Nanobody design against barrier-to-autointegration factor-like protein

The target was barrier-to-autointegration factor-like protein from Heterocephalus glaber.

Target sequence: MVTLGGPGGTKDMEPMSPGLRAFLSEPMGEKDVCWVDGVSRELAVNLVAKGFSKAYILLGQFLLMHKDEDEFQKWLIDCCGATECEARRSTTCLKEWCTCFL

Starting nanobody, numbered sequentially rather than by an antibody scheme: QVKLEESGGGSVQTGGSLRLTCAASGRTSSIFFVGWFRQAPGKEREFVSGILWENGNTGYADSVKGRFTISRDNAKNTVDLQMNSLKPEDTAIYYCAAFGFSYDDGRYSIYIYWGQGTQVTVSS

Computed backbone of the complex, before any changes:
């Protein structure tokens, strides 16, 4: 993996997960919700059951919560059955997408 | 192309009500989210309320919950914001924003379309 820093005195950055990199590498389009990094098969089933079949629909929910990361993560856990890891990763994925494309 | 037009702004006293309307025209079939945002003088634009087209879910900023209600009319392509129990801190220019898909050069992109804004002034 290529690091983002140089030798000596540089700031180390955690590598972007492959799923996050993939999601950010192309337009969101009509991708299914499972393309959002951090959304497991099991979480995707729950999300689809609640009407969040597409990535852009889940993005819309994040926007409804005014991009409040804590509120969105809590909603994913409490209402959609996400693990803490899934909630954190998927929230980061949508946040980074907004930074890159909005 | 989507065009948005806000209406319903004005001046009211504290405790009063106003109803804002956002009317969308053009290629509205690509819209998936409509939100109201506001900007007071010297402040950053902030989210007020939104509605998700696919499932009808709504959201509100904490400062307006219980006082504001967002609704839509799919036949008219309008989104309304009913603002009750208005306070001086609600004074701002209110903007409607629609998030939609645009297909260009073989790529889907998400664009934000903004209205011109409507002034809401709440006096003591």
């Amino acid at each position: 993996m290529v690091t983002l820093g140089g030798p000596g005195g540089t700031k180390d950055m955690e590598p972007m997960s492959p799923g996050l990199r993939a999601f950010l590498s192309e337009p969101m389009g009509e991708k299914d919700v499972c393309w959002v990094d951090g959304v497991s098969r099991e979480l995707a089933v729950n999300l689809v059951a609640k009407g969040f079949s597409k990535a852009y629909i889940l993005l819309g929910q994040f926007l409804l919560m005014h991009k409040d990361e804590d509120e969105f993560q809590k909603w994913l856990i409490d209402c959609c059955g996400a693990t803490e890891c899934e909630a954190r990763r998927s929230t980061t994925c949508l946040k980074e997408w907004c930074t890159c494309f909005l | 192309q989507v065009k948005l037009e806000e209406s319903g702004g004005g001046s009211v006293q504290t405790g009063g009500s106003l109803r804002l309307t956002c009317a969308a025209s053009g290629r509205t079939s690509s819209i998936f989210f409509v939100g109201w945002f506001r900007q007071a003088p010297g402040k950053e634009r902030e989210f007020v309320s939104g509605i998700l087209w696919e499932n009808g879910n709504t959201g509100y900023a904490d400062s307006v919950k219980g006082r504001f209600t967002i609704s839509r009319d799919n036949a008219k392509n309008t989104v309304d914001l009913q603002m009750n129990s208005l306070k001086p801190e609600d004074t701002a220019i209110y903007y409607c924003a629609a998030f939609g898909f645009s297909y260009d050069d073989g790529r889907y992109s998400i664009y934000i379309y903004w209205g011109q804004g409507t002034q809401v002034t709440v006096s003591s």

All structures and effects on binding described here were predicted by computation, and none was measured.

The first trial changed Y to K at position 108, in the nanobody's CDR3, a mutation that is expected to enhance affinity greatly over the starting design. The tyrosine had only grazed target P27 and G29. The lysine lay against G29 and E30 in the same target loop and formed a salt bridge with E30. Pairing a flexible, positive side chain with that carboxylate probably accounted for the gain. This variant became the reference, the best design so far and the base for further mutations.

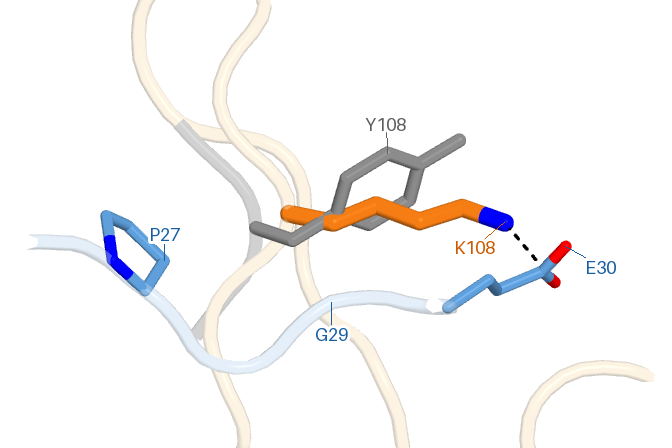
Y to K at position 108 beside target P27, G29 and E30, with the old side chain gray, the new one orange and target residues blue. In every panel, a dashed line is a polar contact in that particular model; some don't hold up in repeat predictions, and the text doesn't count them.

Next came I to G at position 112, also in CDR3, which is expected to reduce affinity. The isoleucine had rested against L102, the target's last residue, whereas glycine made no lasting contact. Binder F99 lost its contact with L102 as well, suggesting that the two hydrophobic side chains had held that leucine together. The reference kept I112.

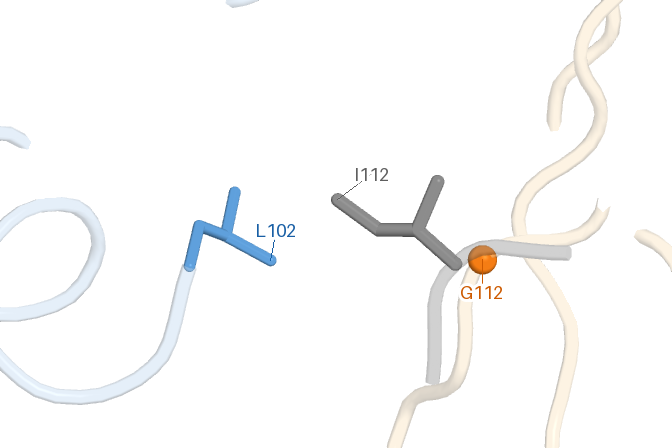
I to G at position 112, shown with target L102.

In CDR2, G to E at position 50 is expected to reduce affinity sharply. The glycine had been in marginal contact with target L64, and the variant could not be placed on the target with confidence, so its contacts were unknown. A larger, charged side chain may have been hard to accommodate so near a hydrophobic helix residue. The mutation was dropped.

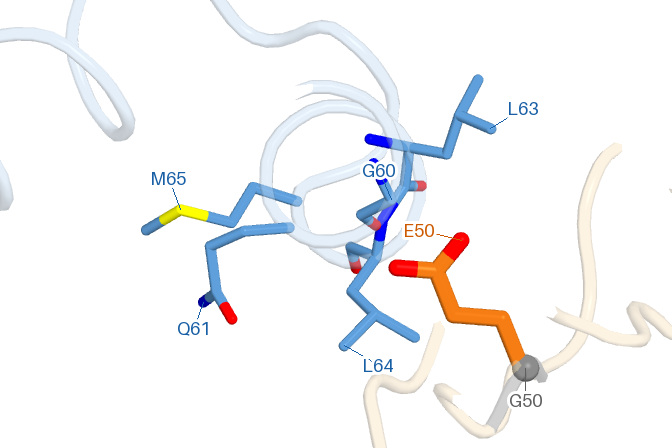
G to E at position 50, laid onto the reference pose near target G60, Q61, L63, L64 and M65.

Another trial in CDR3 changed I to D at position 112, and this is expected to reduce affinity substantially. Like glycine, aspartate failed to maintain the isoleucine's contact with target L102. Its short, charged side chain was probably a poor partner for leucine, and both results pointed to a need for nonpolar bulk here. Isoleucine again stayed.

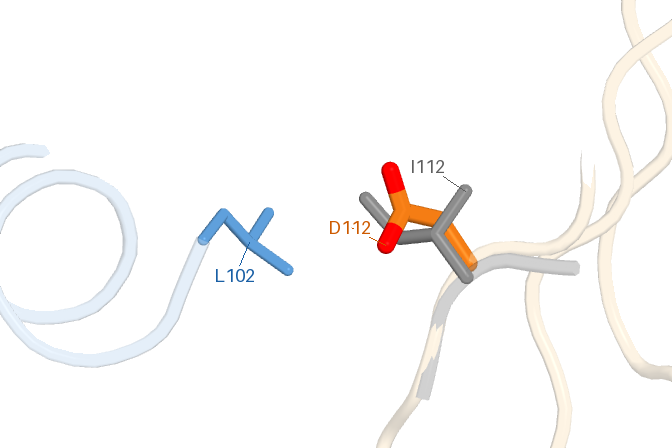
Target L102 and the mutation of I to D at position 112.

The mutation of F to Y at position 99, in CDR3, is expected to enhance affinity. Both rings sat against target L63 and L102, so tyrosine preserved the aromatic contact with these leucines while adding a hydroxyl. No new interaction appeared that would explain the improvement. The design carrying Y99 and K108 became the reference.

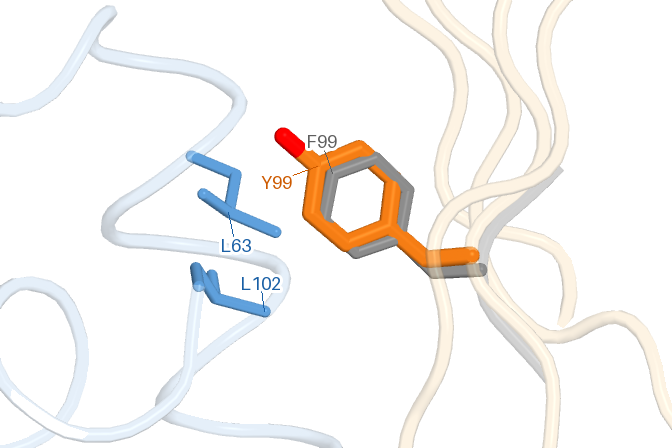
F to Y at position 99, with target L63 and L102.

Changing L to F at position 52, in CDR2, is expected to reduce affinity severely. The leucine had fitted against G60 and L64 on a target helix, but with phenylalanine no reliable binding arrangement emerged. A glycine in a helix lets a partner approach closely, and the larger, rigid ring may not have fitted where leucine did. L52 was retained.

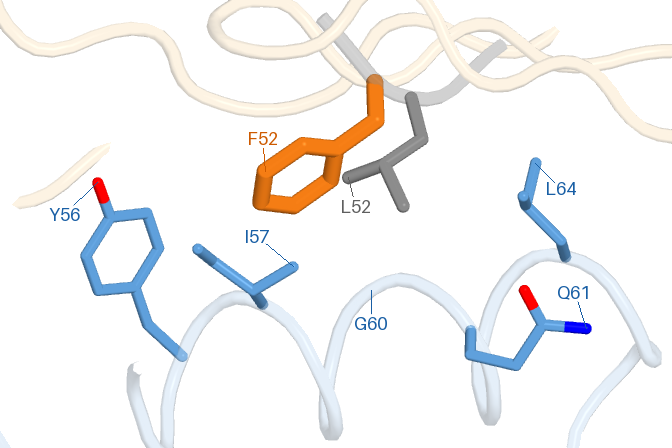
L to F at position 52, with target Y56, I57, G60, Q61 and L64.

A trial in CDR1 changed F to Y at position 33, which is expected to reduce affinity. The phenylalanine had contacted target G60, L63 and L64. Tyrosine kept both leucines and made a hydrogen bond to the backbone of L63, but no longer lay against G60. That bond may not have repaid the cost of taking a hydroxyl out of water and into a hydrophobic patch. The reference was unchanged.

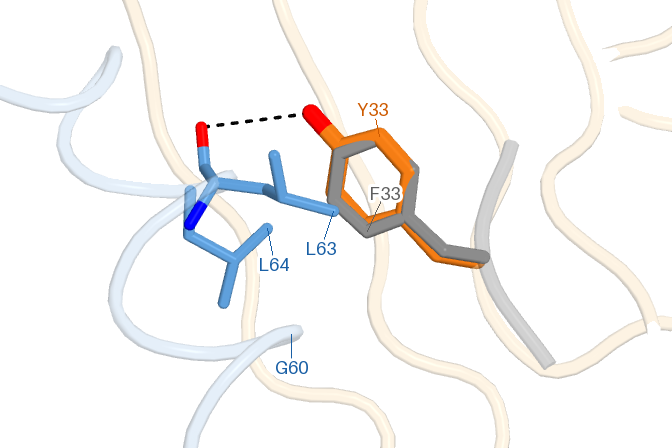
F to Y at position 33 near target G60, L63 and L64.

With S to H at position 109, in CDR3, the expected effect is enhanced affinity. Serine had scarcely reached target P27, while histidine settled against it. Flat rings often pack well on proline, and the fuller contact plausibly explained the gain. H109 joined Y99 and K108 in the new reference.

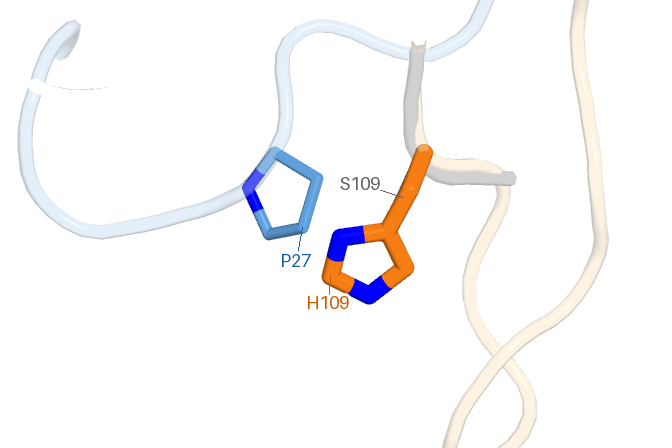
S to H at position 109 beside target P27.

The following trial, F to W at position 101 in CDR3, is expected to reduce affinity greatly. The phenylalanine had lain against both G29 in the target's loop and Y56 in its helix. Tryptophan lost those contacts and merely brushed target E30. The larger indole apparently could not take the place of the phenyl ring, and the mutation was not kept.

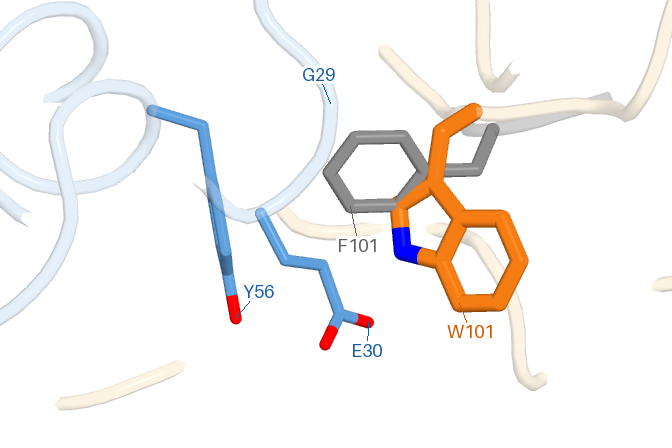
F to W at position 101, with target G29, E30 and Y56.

A large reduction in affinity is expected from Y to E at position 99, in CDR3. The tyrosine had been seated against target L63 and L102, whereas the glutamate variant gave no trustworthy model of the complex. Since both phenylalanine and tyrosine had fitted here, the likely problem was trading an aromatic ring for a charge beside the leucines. Y99 remained in the reference.

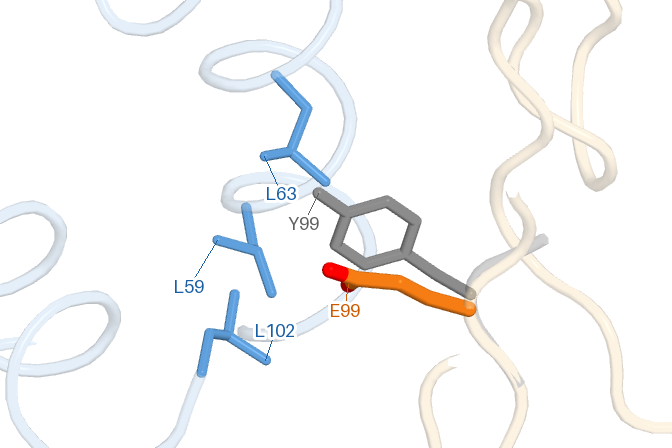
Y to E at position 99, laid onto the reference pose near target L59, L63 and L102.

Back in CDR1, F to W at position 33 is expected to leave affinity about the same. Tryptophan preserved the phenylalanine's contacts with target L63 and L64, and it also lay against G60 and hydrogen-bonded to its backbone. Elsewhere, however, binder I112 lost its contact with target L102, which may have offset any local gain. The site thus seemed to have room for a larger ring, but the reference kept F33.

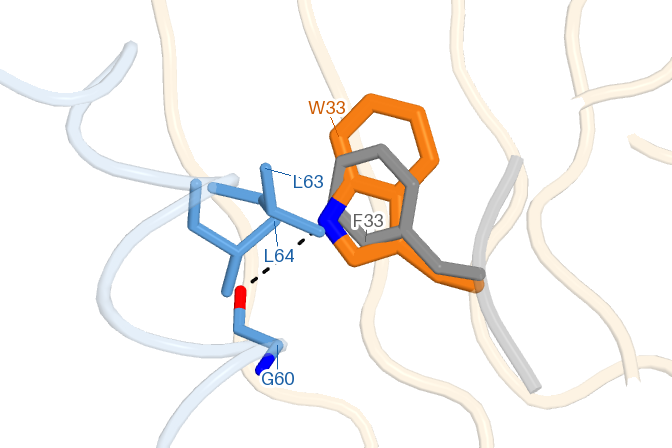
Target G60, L63 and L64 with the mutation of F to W at position 33.

The CDR3 mutation of F to Y at position 101 is expected to reduce affinity markedly. Tyrosine still met target Y56 but lacked the phenylalanine's contact with G29. Tryptophan had lost G29 too, suggesting a closely fitted site where even an added hydroxyl disturbed the ring's placement. Phenylalanine was retained.

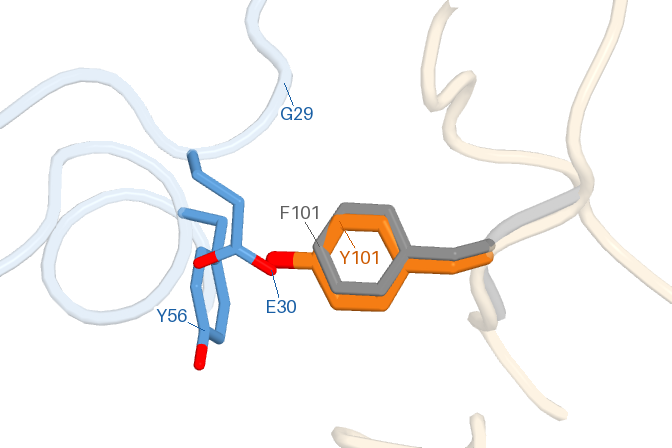
F to Y at position 101 near target G29, E30 and Y56.

Mutating G to E at position 59, in CDR2, is expected to reduce affinity strongly. Glutamate pressed against target L64, which the glycine had only skimmed, but the hydrogen bond between binder N57 and target Q61 disappeared. The added contact put a charged side chain against a nonpolar one and may have displaced the neighboring part of CDR2. The reference kept its glycine.

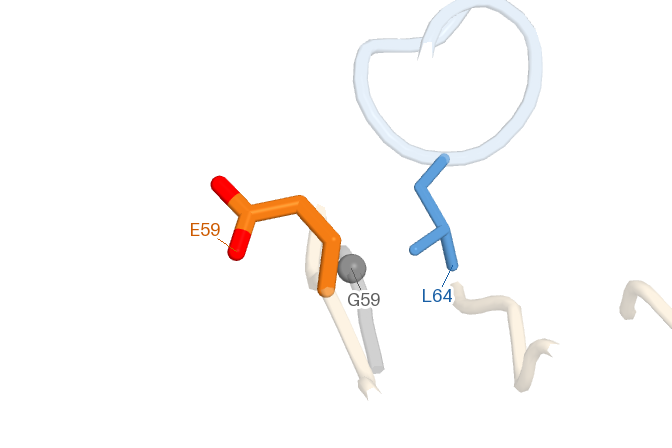
G to E at position 59, shown with target L64.

Also in CDR2, N to D at position 55 is expected to reduce affinity by a wide margin. The asparagine had made only light contact with target F52, and aspartate had no persistent partner. Nearby, binder E54 came away from target I57, and binder N57 lost its hydrogen bond to target Q61. Because the two side chains are almost the same shape, the new negative charge next to E54 may have been what unsettled the loop. The mutation was discarded.

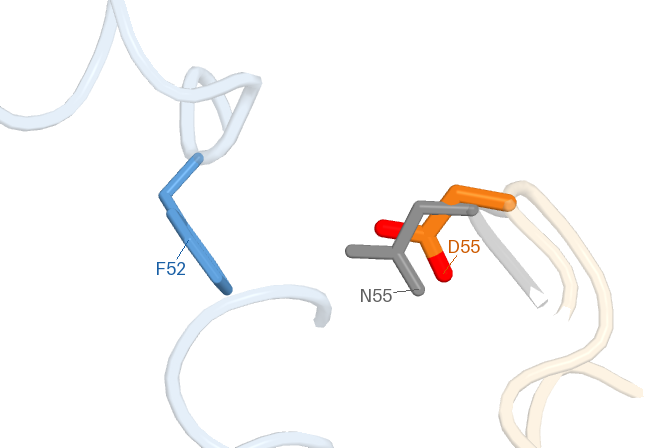
N to D at position 55, shown with target F52.

In CDR1, a change of F to M at position 32 is expected to reduce affinity steeply. Both side chains contacted target Y56, but in the variant binder F101 no longer rested on target G29. Flexible methionine may have been a poor substitute for a ring against Y56, with consequences for how F101 sat. The same G29 contact had been lost with both mutations of F101 itself. F32 stayed.

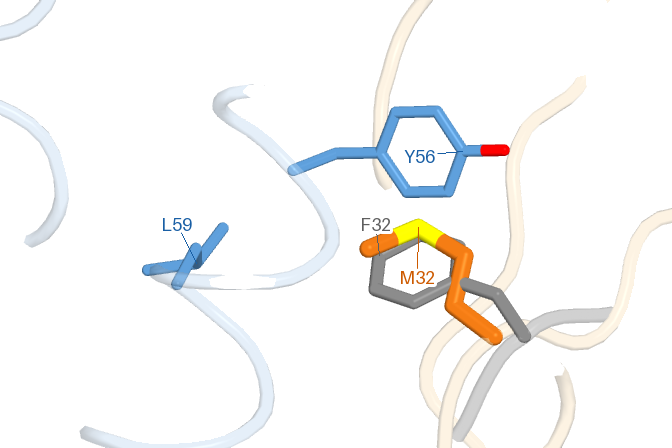
F to M at position 32, with target Y56 and L59.

No appreciable change in affinity is expected from R to K at position 107, in CDR3. Lysine lay against target P27 just as arginine had, suggesting that either long, positive side chain could serve and that the guanidinium group was not essential. The reference retained R107.

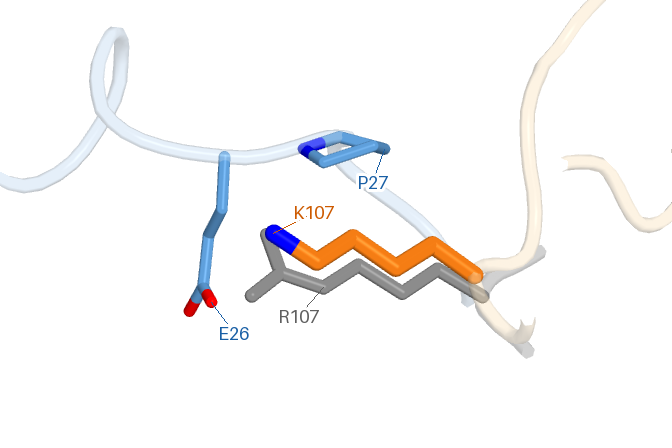
R to K at position 107 beside target E26 and P27.

The best design overall combined three CDR3 mutations: F to Y at position 99, Y to K at position 108 and S to H at position 109. Together they are expected to enhance affinity greatly over the starting nanobody, and the interface was predicted with confidence.

Final sequence: QVKLEESGGGSVQTGGSLRLTCAASGRTSSIFFVGWFRQAPGKEREFVSGILWENGNTGYADSVKGRFTISRDNAKNTVDLQMNSLKPEDTAIYYCAAYGFSYDDGRKHIYIYWGQGTQVTVSS

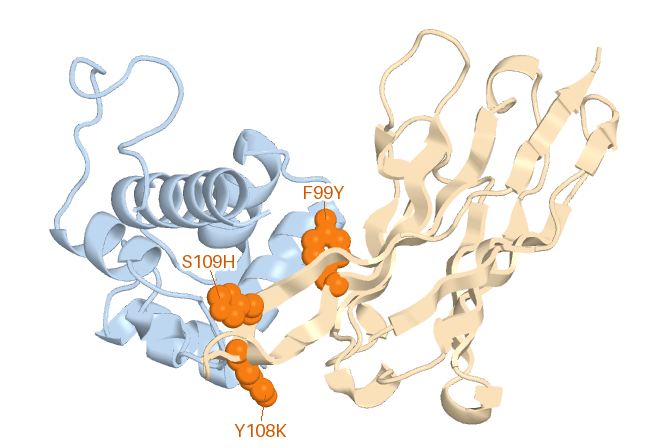
The whole final complex, with the target pale blue, the binder pale orange and the side chains that differ from the start as orange spheres.

The predictions favored a binder that covered the target's nonpolar residues with well-fitted hydrophobic side chains. Binder F33, L52 and Y99 gathered around target G60, L63 and L64, joined by framework F47, which contacted target L64 and H66 and was never varied. Binder Y99 and I112 held target L102, while the likewise unvaried I110 met target M28 and W97. Among the residues tried, tyrosine was preferred at position 99, leucine at 52, isoleucine at 112, and phenylalanine or tryptophan at 33. Against target Y56, phenylalanine was favored at both 32 and 101, with F101 also reaching target G29.

Along the target loop from P27 to E30, the predictions favored lysine at binder position 108 to pair with E30, histidine at 109 against P27, and either arginine or lysine at 107. In CDR2 they favored keeping G50, N55 and G59, along with the contact of E54 with target I57 and the hydrogen bond of N57 with target Q61. They disfavored acidic residues at binder positions 50, 55, 59, 99 and 112, removal of the side chain at 112, methionine at 32, tyrosine at 33, and bulkier replacements at 52 and 101.